The target is component IIA of a PTS family cellobiose porter from the Terrabacteria group, part of a bacterial system for taking up sugar.

Target sequence: MEGIESVAFQIIASVGSARSYYIEAIQAAKQGQIKRAKEMVAEGEKEFIQGHHAHAGLIQKEAANESVHLNLILMHAEDQLMSAEGFKIVAEEFIDAYERFEKLESRLS

The site is largely helical. One stretch of the target presents the aromatic F9, the small A13, G16, S17 and S20, the nonpolar I23, and the charged E5, R19 and E24. Another contributes I73, H76 and F87. The binder, an 84-residue minibinder, meets this surface with its first and third helices.

Starting binder: SPDGPAQRLIEDMFLEFLDIGAILAGRGDPEDGRRLRELIREGRRLAREAAADPDYYSILRRAMARILQFVPEAYERAERRRRQ

The predicted pose of the binder on its target:
């Protein structure tokens, strides 16, 4: 098993886990569980950092060797990294929105 | 109840992770490849069984972690054999 593909697999797993936390956070916010949603975003960030560190390792390897073989697995890892960043932003916006809805609903009751 | 589009997105991500794992299993040491394929087959079964489970996201995250743990160990074994 080649080292680059193993690292790409690690990136996919770590940022995939992060993305699943962000999506779960949105669901928790929709249920009014704002504190739990924020905690899930924080857990997702821990997973994302691991994937980002693995990716930084590939950049250092390329700088030392002047090339890293591109393949579909590595390109997919890059896609998943960007997707996780996007889902974090979306999760934070949804948490803010549902937190505001909760406050407004409490004033109208 | 789970959001259908959000659940489908996570299902697709997990199944794609398993597909990539299967590709890697075919490229590695045959002994590690068989073990990794076994973990992947179990992962597919878990995805089907967990679809209605309220812990769905956590179940899939744990399955990914288990498969990922095996990959670094397999690499270490391959390195030791190459140096003998």
């Amino acid at each position: 098993m080649e080292g680059i593909e193993s690292v790409a697999f690690q990136i996919i797993a770590s940022v995939g886990s992060a993305r699943s936390y962000y999506i779960e956070a949105i669901q928790a916010a929709k249920q009014g569980q704002i504190k739990r949603a924020k905690e899930m975003v924080a857990e997702g960030e821990k997973e994302f950092i691991q994937g980002h560190h693995a990716h930084a390792g590939l950049i250092q390897k390329e700088a030392a060797n002047e090339s890293v073989h591109l393949n579909l697995i590595l390109m997919h890892a890059e896609d998943q990294l960007m997707s996780a960043e996007g889902f974090k932003i979306v999760a934070e916006e949804f948490i803010d929105a549902y937190e505001r809805f909760e406050k407004l609903e409490s004033r109208l009751s | 109840s789970p959001d259908g589009p959000a659940q489908r997105l996570i299902e697709d991500m997990f199944l794609e992770f398993l597909d990539i794992g299967a590709i890697l299993a075919g490229r590695g040491d045959p002994e590690d490849g068989r073990r990794l394929r076994e973990l992947i087959r179990e992962g597919r079964r878990l995805a089907r069984e967990a679809a209605a489970d309220p812990d769905y996201y956590s179940i899939l995250r744990r399955a990914m972690a288990r498969i990922l743990q095996f990959v670094p160990e397999a690499y270490e074994r391959a390195e030791r054999r190459r140096r003998q």

All structures and outcomes here are computed, reflecting the predicted quality of the interface with no experiment behind them. Each step makes one or two replacements in the baseline, the best binder so far.

What happens with R61Q and L68E, both in helix 3? Binder R61 lies against target S17, S20 and Y21, with a hydrogen bond to S20 and a salt bridge to E24. Binder L68 touches target F9, Q10 and A13.

Prediction: The variant is a far poorer predicted binder, and no reliable complex emerges. Glutamine cannot keep the salt bridge, and glutamate brings charge to a largely nonpolar patch, so either could be responsible.

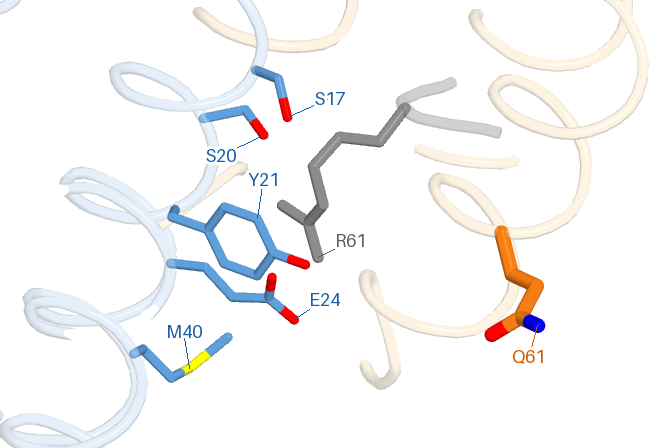
R61Q laid onto the earlier pose near target S17, S20, Y21 and E24, with the old side chain gray, the new one orange and target residues blue. Only one of the repeated predictions is pictured each time, with dashes for its possible hydrogen bonds; the text follows the consensus of the predictions, so the two can differ.

How does M13Q fare? This methionine in binder helix 1 rests on target G16 and R19.

Prediction: Predicted affinity is higher, and M13Q enters the baseline. The glutamine touches only target R19, so the contacts do not explain the gain, though a polar amide may be a more suitable neighbor for arginine.

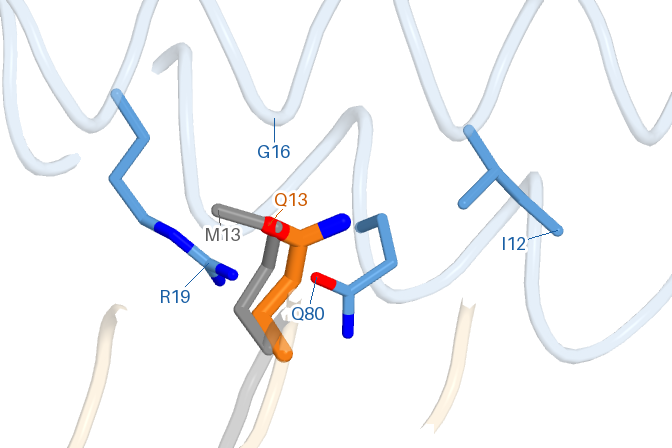
M13Q beside target I12, G16, R19 and Q80.

What if helix 1 takes L9V and F17Y together? Binder L9 now meets target R19 and F87, while binder F17 sits against target F9, I12 and A13.

Prediction: The pair is predicted to destabilize the complex severely, leaving the binder's placement uncertain. Valine has less reach, and tyrosine adds a hydroxyl in nonpolar surroundings, but this step cannot separate the two effects.

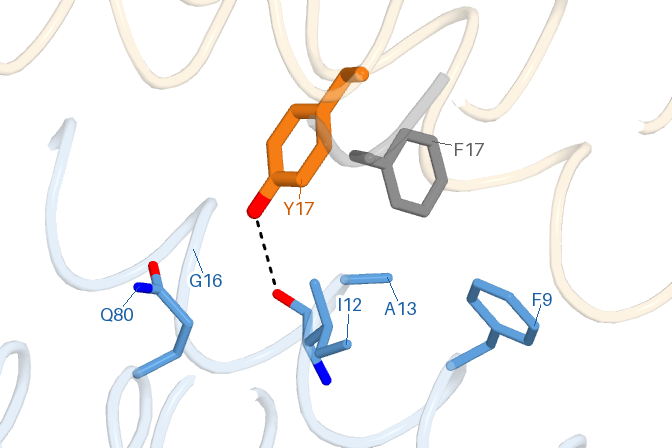
F17Y with target F9, I12, A13, G16 and Q80.

And F17L alone, which swaps the ring lying on target F9, I12 and A13 for a branched side chain?

Prediction: Predicted affinity is much lower. Leucine reaches the same target residues, but binder Q13 loses target R19 and binder I20 loses target I73. New contacts from binder P72 and Y75 do not make up the difference. Being hydrophobic is apparently insufficient here, and the ring's shape may matter.

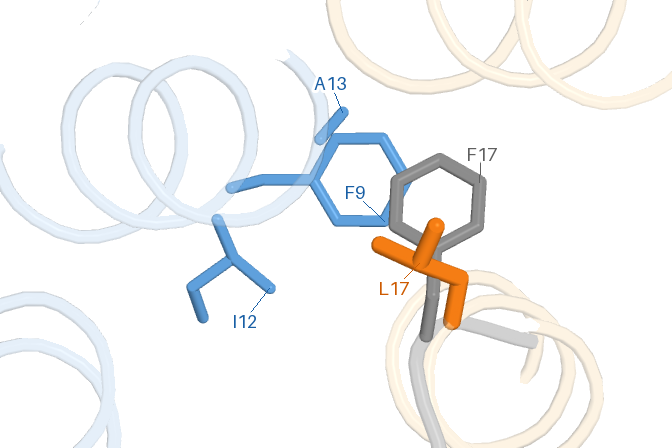
F17L against target F9, I12 and A13.

What comes of D29E with M64R? Binder D29 is in a loop with no lasting target contact, and M64, in helix 3, touches target S17.

Prediction: This is a poorer predicted binder, and its pose shifts. The arginine lies on target G16 and hydrogen-bonds to the backbone of target I12. The binder gains contacts with target Q27, but its E16 loses the hydrogen bond to target H76. M64R seems the likelier cause, given its place in the interface, although it is not isolated.

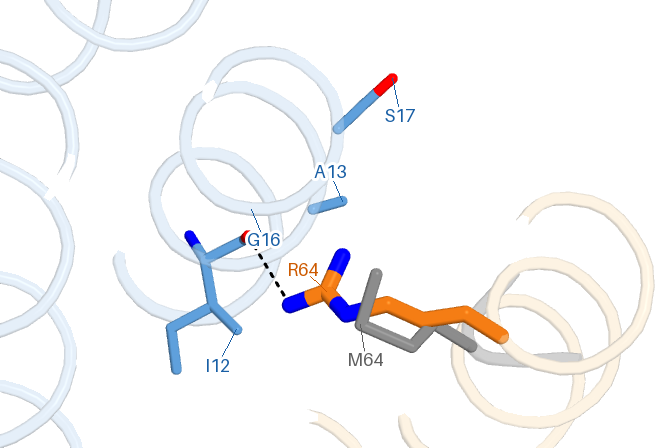
M64R near target I12, A13, G16 and S17, with the old binder laid onto the new pose.

How do R61V and Y75Q, both in helix 3, affect the complex? Binder R61 makes its polar bonds to target S20 and E24, whereas binder Y75 only grazes target M1 and G3.

Prediction: They are predicted to destabilize it. Valine retains only the contact with target S17. Losing the arginine's hydrogen bond and salt bridge is a plausible reason, though Y75Q, which skims target G3 and S6, may contribute.

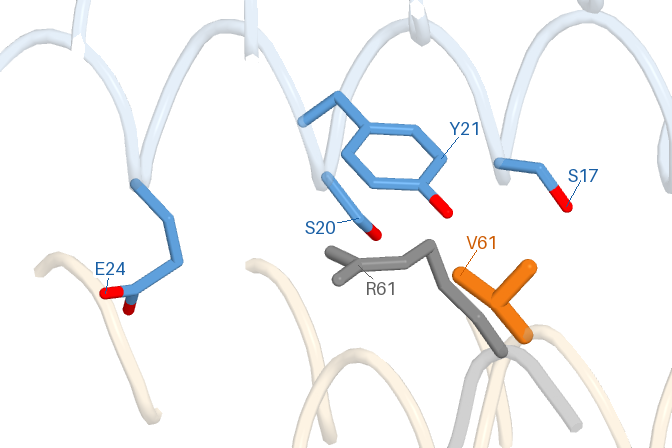
R61V facing target S17, S20, Y21 and E24.

What about pairing Y57F with M64R? In helix 3, binder Y57 covers target I23 and E24, and binder M64 meets target S17.

Prediction: Predicted affinity is far lower, with no dependable pose to inspect. Removing the tyrosine's hydroxyl may compound the cost of placing a charge against the target helix, but neither replacement can be blamed alone.

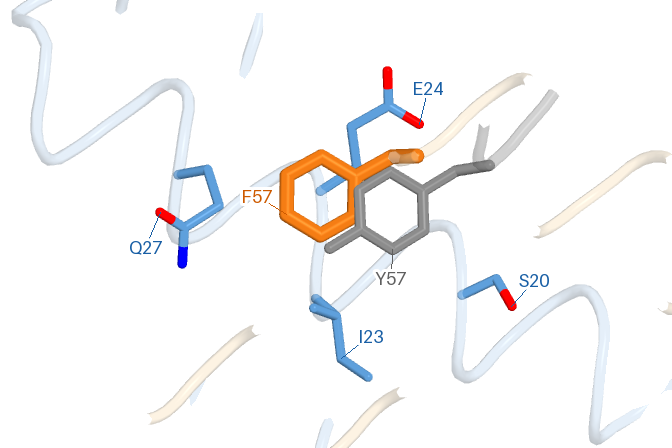
Y57F near target S20, I23, E24 and Q27.

What does L68A do? In the baseline, this helix 3 leucine leans on target Q10 and A13.

Prediction: The variant is a better predicted binder, so the baseline now carries M13Q and L68A. Alanine only brushes target F9, Q10 and A13. Elsewhere, binder Q13 gains hydrogen bonds to target R19 and the backbone of target G16, while binder L9 eases off target F87. The smaller side chain may let the helices settle more comfortably.

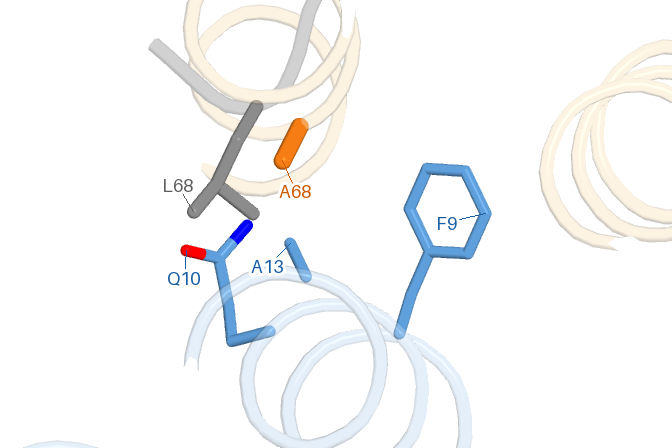
L68A beside target F9, Q10 and A13.

Where do I20R and Y57F lead? Binder I20, in helix 1, nestles against target F9, I73 and H76, and binder Y57 rests on target I23 and E24.

Prediction: Predicted affinity is lower, and the binder adopts a different pose. The arginine forms salt bridges with target E102 and E105, while the phenylalanine meets target G86, F87 and V90. A charge probably fits badly in the isoleucine's old niche, though both replacements may play a part. New salt bridges need not mean a better design.

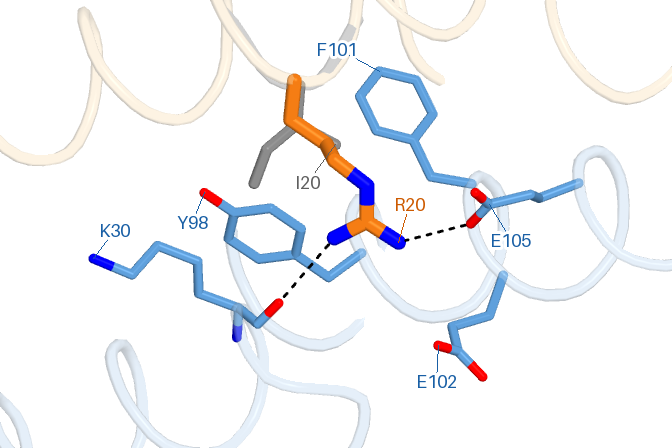
I20R near target K30, Y98, F101, E102 and E105, with the old binder laid onto the new pose.

How does F17W compare, enlarging the binder ring that now contacts target F9 and A13?

Prediction: It is a much poorer predicted binder and cannot be placed with confidence. Tryptophan's double ring is probably too large for the space that phenylalanine occupies.

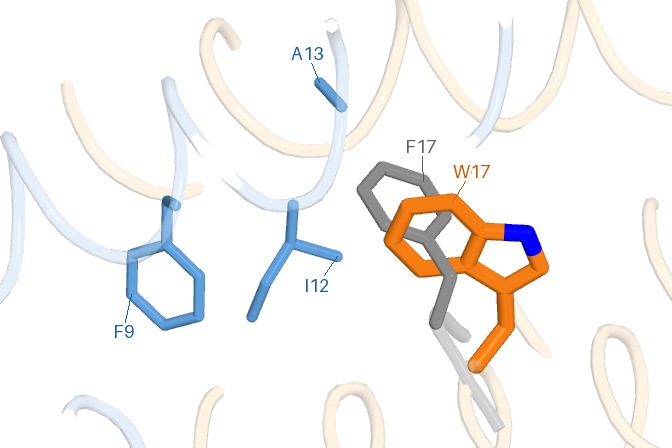
F17W with target F9, I12 and A13.

What is the effect of V71F? This valine in binder helix 3 touches target M1, S6 and F9.

Prediction: The replacement is predicted to destabilize the complex greatly, and no trustworthy pose results. A rigid ring in place of compact valine likely crowds the target helix.

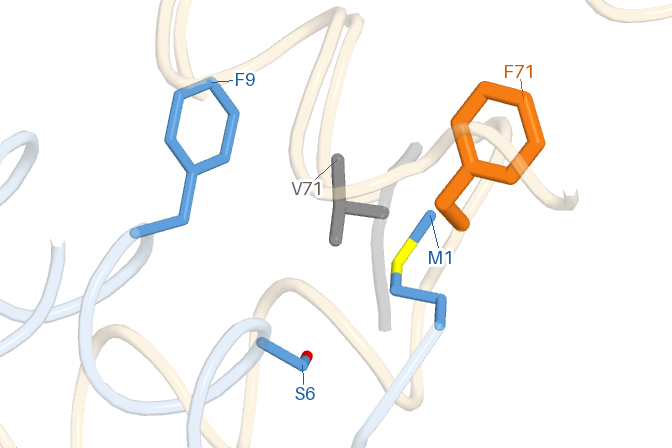
V71F laid onto the earlier pose, beside target M1, S6 and F9.

And V71H, which puts a polar ring where the same valine meets target M1, S6 and F9?

Prediction: Predicted affinity is again far lower, with no settled binding arrangement. Since rings of different polarity fare alike, bulk or shape is the likely shared problem.

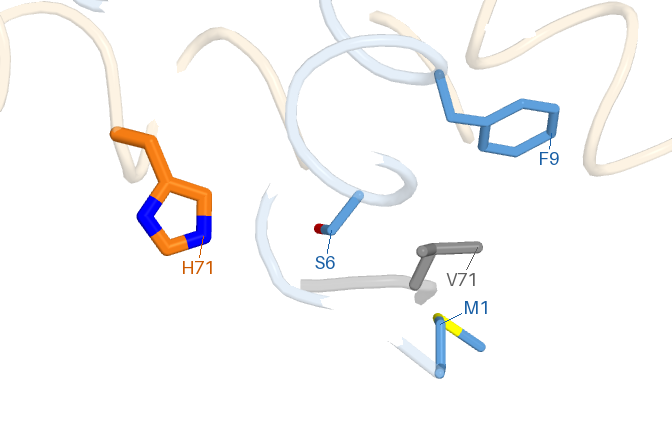
V71H laid onto the earlier pose, next to target M1, S6 and F9.

What does F17Y do by itself, adding a hydroxyl to the binder ring that lies on target F9 and A13?

Prediction: It makes a far poorer predicted binder, without a convincing pose. The hydroxyl may clash or be buried without a partner. Taken with leucine and tryptophan, this suggests a close fit for phenylalanine.

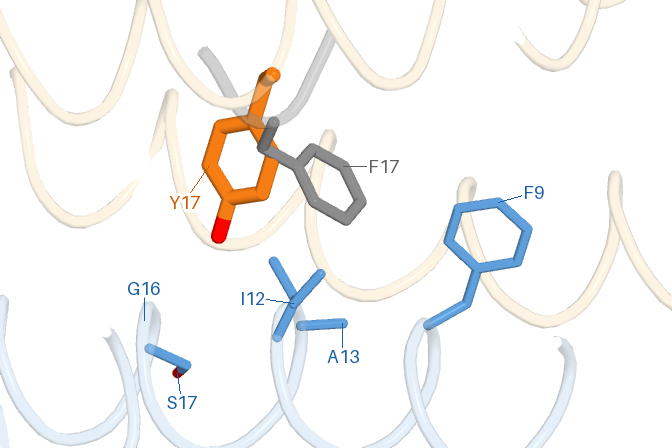
F17Y among target F9, I12, A13, G16 and S17.

How does the complex respond to Y57P, replacing the helix 3 tyrosine that covers target I23 and E24?

Prediction: The replacement is predicted to destabilize it strongly. Proline touches target E24 but not I23, and binder Q13 loses its hydrogen bond to target R19. The missing ring and proline's tendency to disturb helices could both matter.

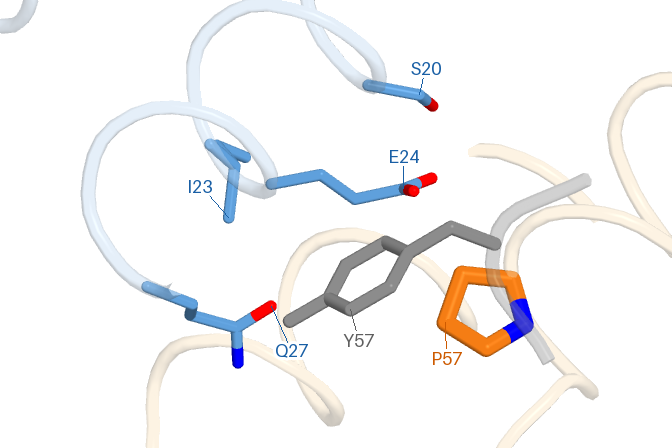
Y57P opposite target S20, I23, E24 and Q27.

What follows from I10Y? This isoleucine in binder helix 1 sits against target S20 and I23.

Prediction: Predicted affinity is lower. Despite its size, tyrosine keeps only target S20, and binder Q13 comes away from target G16. The branched isoleucine seems a better match for the nonpolar target I23.

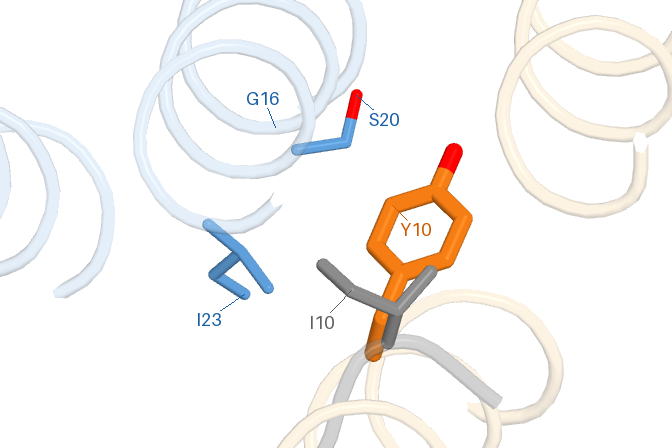
I10Y near target G16, S20 and I23.

What about M64A? The helix 3 methionine now stretches across target A13, G16 and S17.

Prediction: The variant is a much poorer predicted binder. Alanine makes no consistent contact, and binder Q13 loses its hold on target G16. These small target residues probably leave a shallow hollow that takes a long, uncharged side chain to fill.

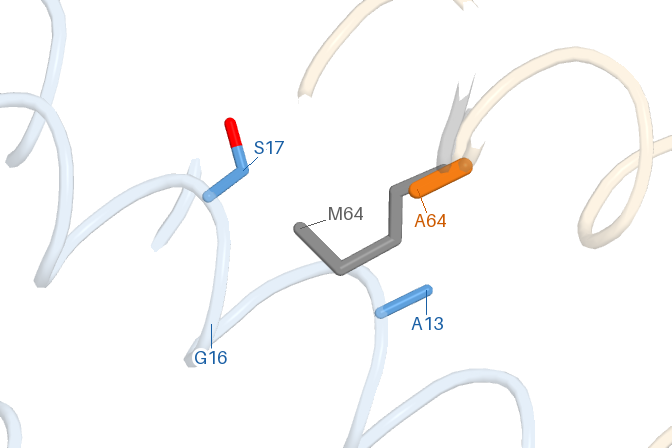
M64A facing target A13, G16 and S17.

What does a negative charge do in Q13E? Binder Q13 lies on target G16, hydrogen-bonding to its backbone and to target R19.

Prediction: Predicted affinity is essentially unchanged, and the baseline keeps glutamine. Glutamate forms a salt bridge with target R19 but cannot donate a hydrogen bond to the backbone. The gain and loss may roughly cancel.

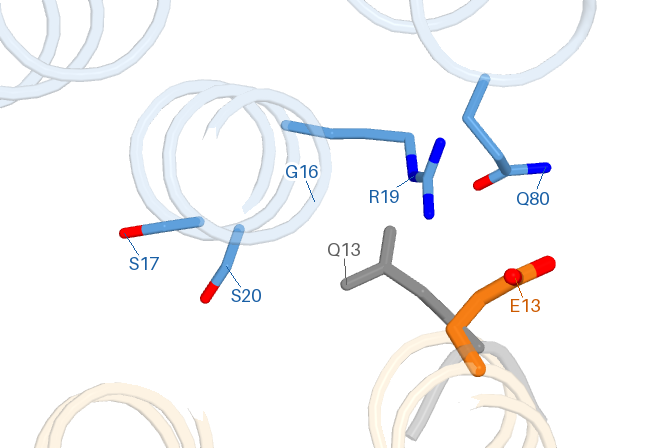
Q13E with target G16, S17, R19, S20 and Q80.

How do L9Y and G28A fare together? Binder L9, in helix 1, has only glancing contact with target R19, I23 and F87, and binder G28, in a loop, just reaches target M1.

Prediction: The pair is predicted to stabilize the complex, and both join the baseline. Tyrosine lies against target R19, I23 and F87 and hydrogen-bonds to R19, while binder Q13 leaves target G16 to rest on R19. The alanine still only grazes target M1. The contacts point to tyrosine filling spare room, although its effect is not isolated.

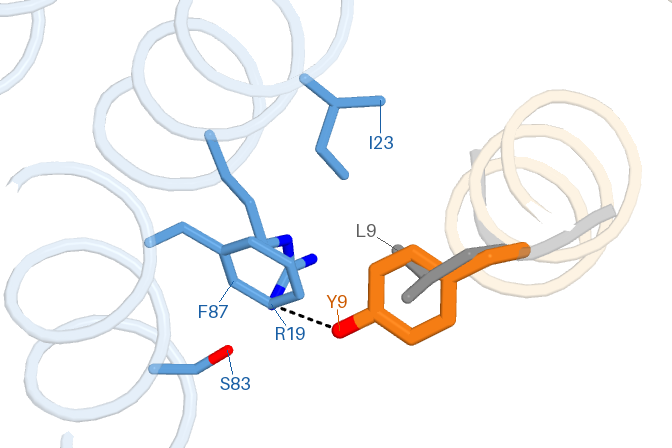
L9Y beside target R19, I23, S83 and F87.

The best design overall carries L9Y, M13Q, G28A and L68A. It is a far better predicted binder than the starting design, and its interface is modelled with confidence.

Final binder: SPDGPAQRYIEDQFLEFLDIGAILAGRADPEDGRRLRELIREGRRLAREAAADPDYYSILRRAMARIAQFVPEAYERAERRRRQ

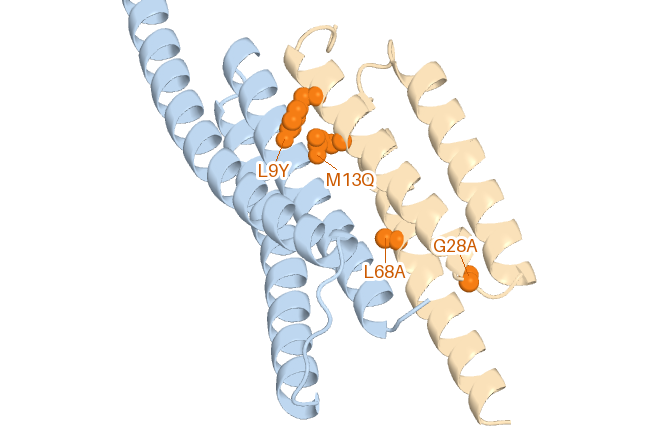
The whole final complex, with the target pale blue, the binder pale orange and the side chains that differ from the start as orange spheres.

What, then, does this target want from a binder?

The predictions favor closely fitted nonpolar side chains around target F9 and A13. On the binder, that means phenylalanine at 17, compact valine at 71 and small alanine at 68, supported by I20, L24 and I67. A long methionine at binder position 64 covers the small target residues A13, G16 and S17. Near target R19, they favor glutamine or glutamate at binder position 13 and probably tyrosine at 9. Binder I10 and Y57 cover target I23, while binder R61, R27 and E16 supply polar partners for target E24, E5 and H76, respectively. The roles of binder E16, L24, R27 and I67 rest on modelled contacts alone.

The predictions disfavor leucine, tyrosine or tryptophan at binder position 17, rings at 71, tyrosine at 10, proline at 57 and alanine at 64. Less certainly, because the evidence comes from paired replacements, they also argue against giving up R61 or placing a charge at 20, 64 or 68.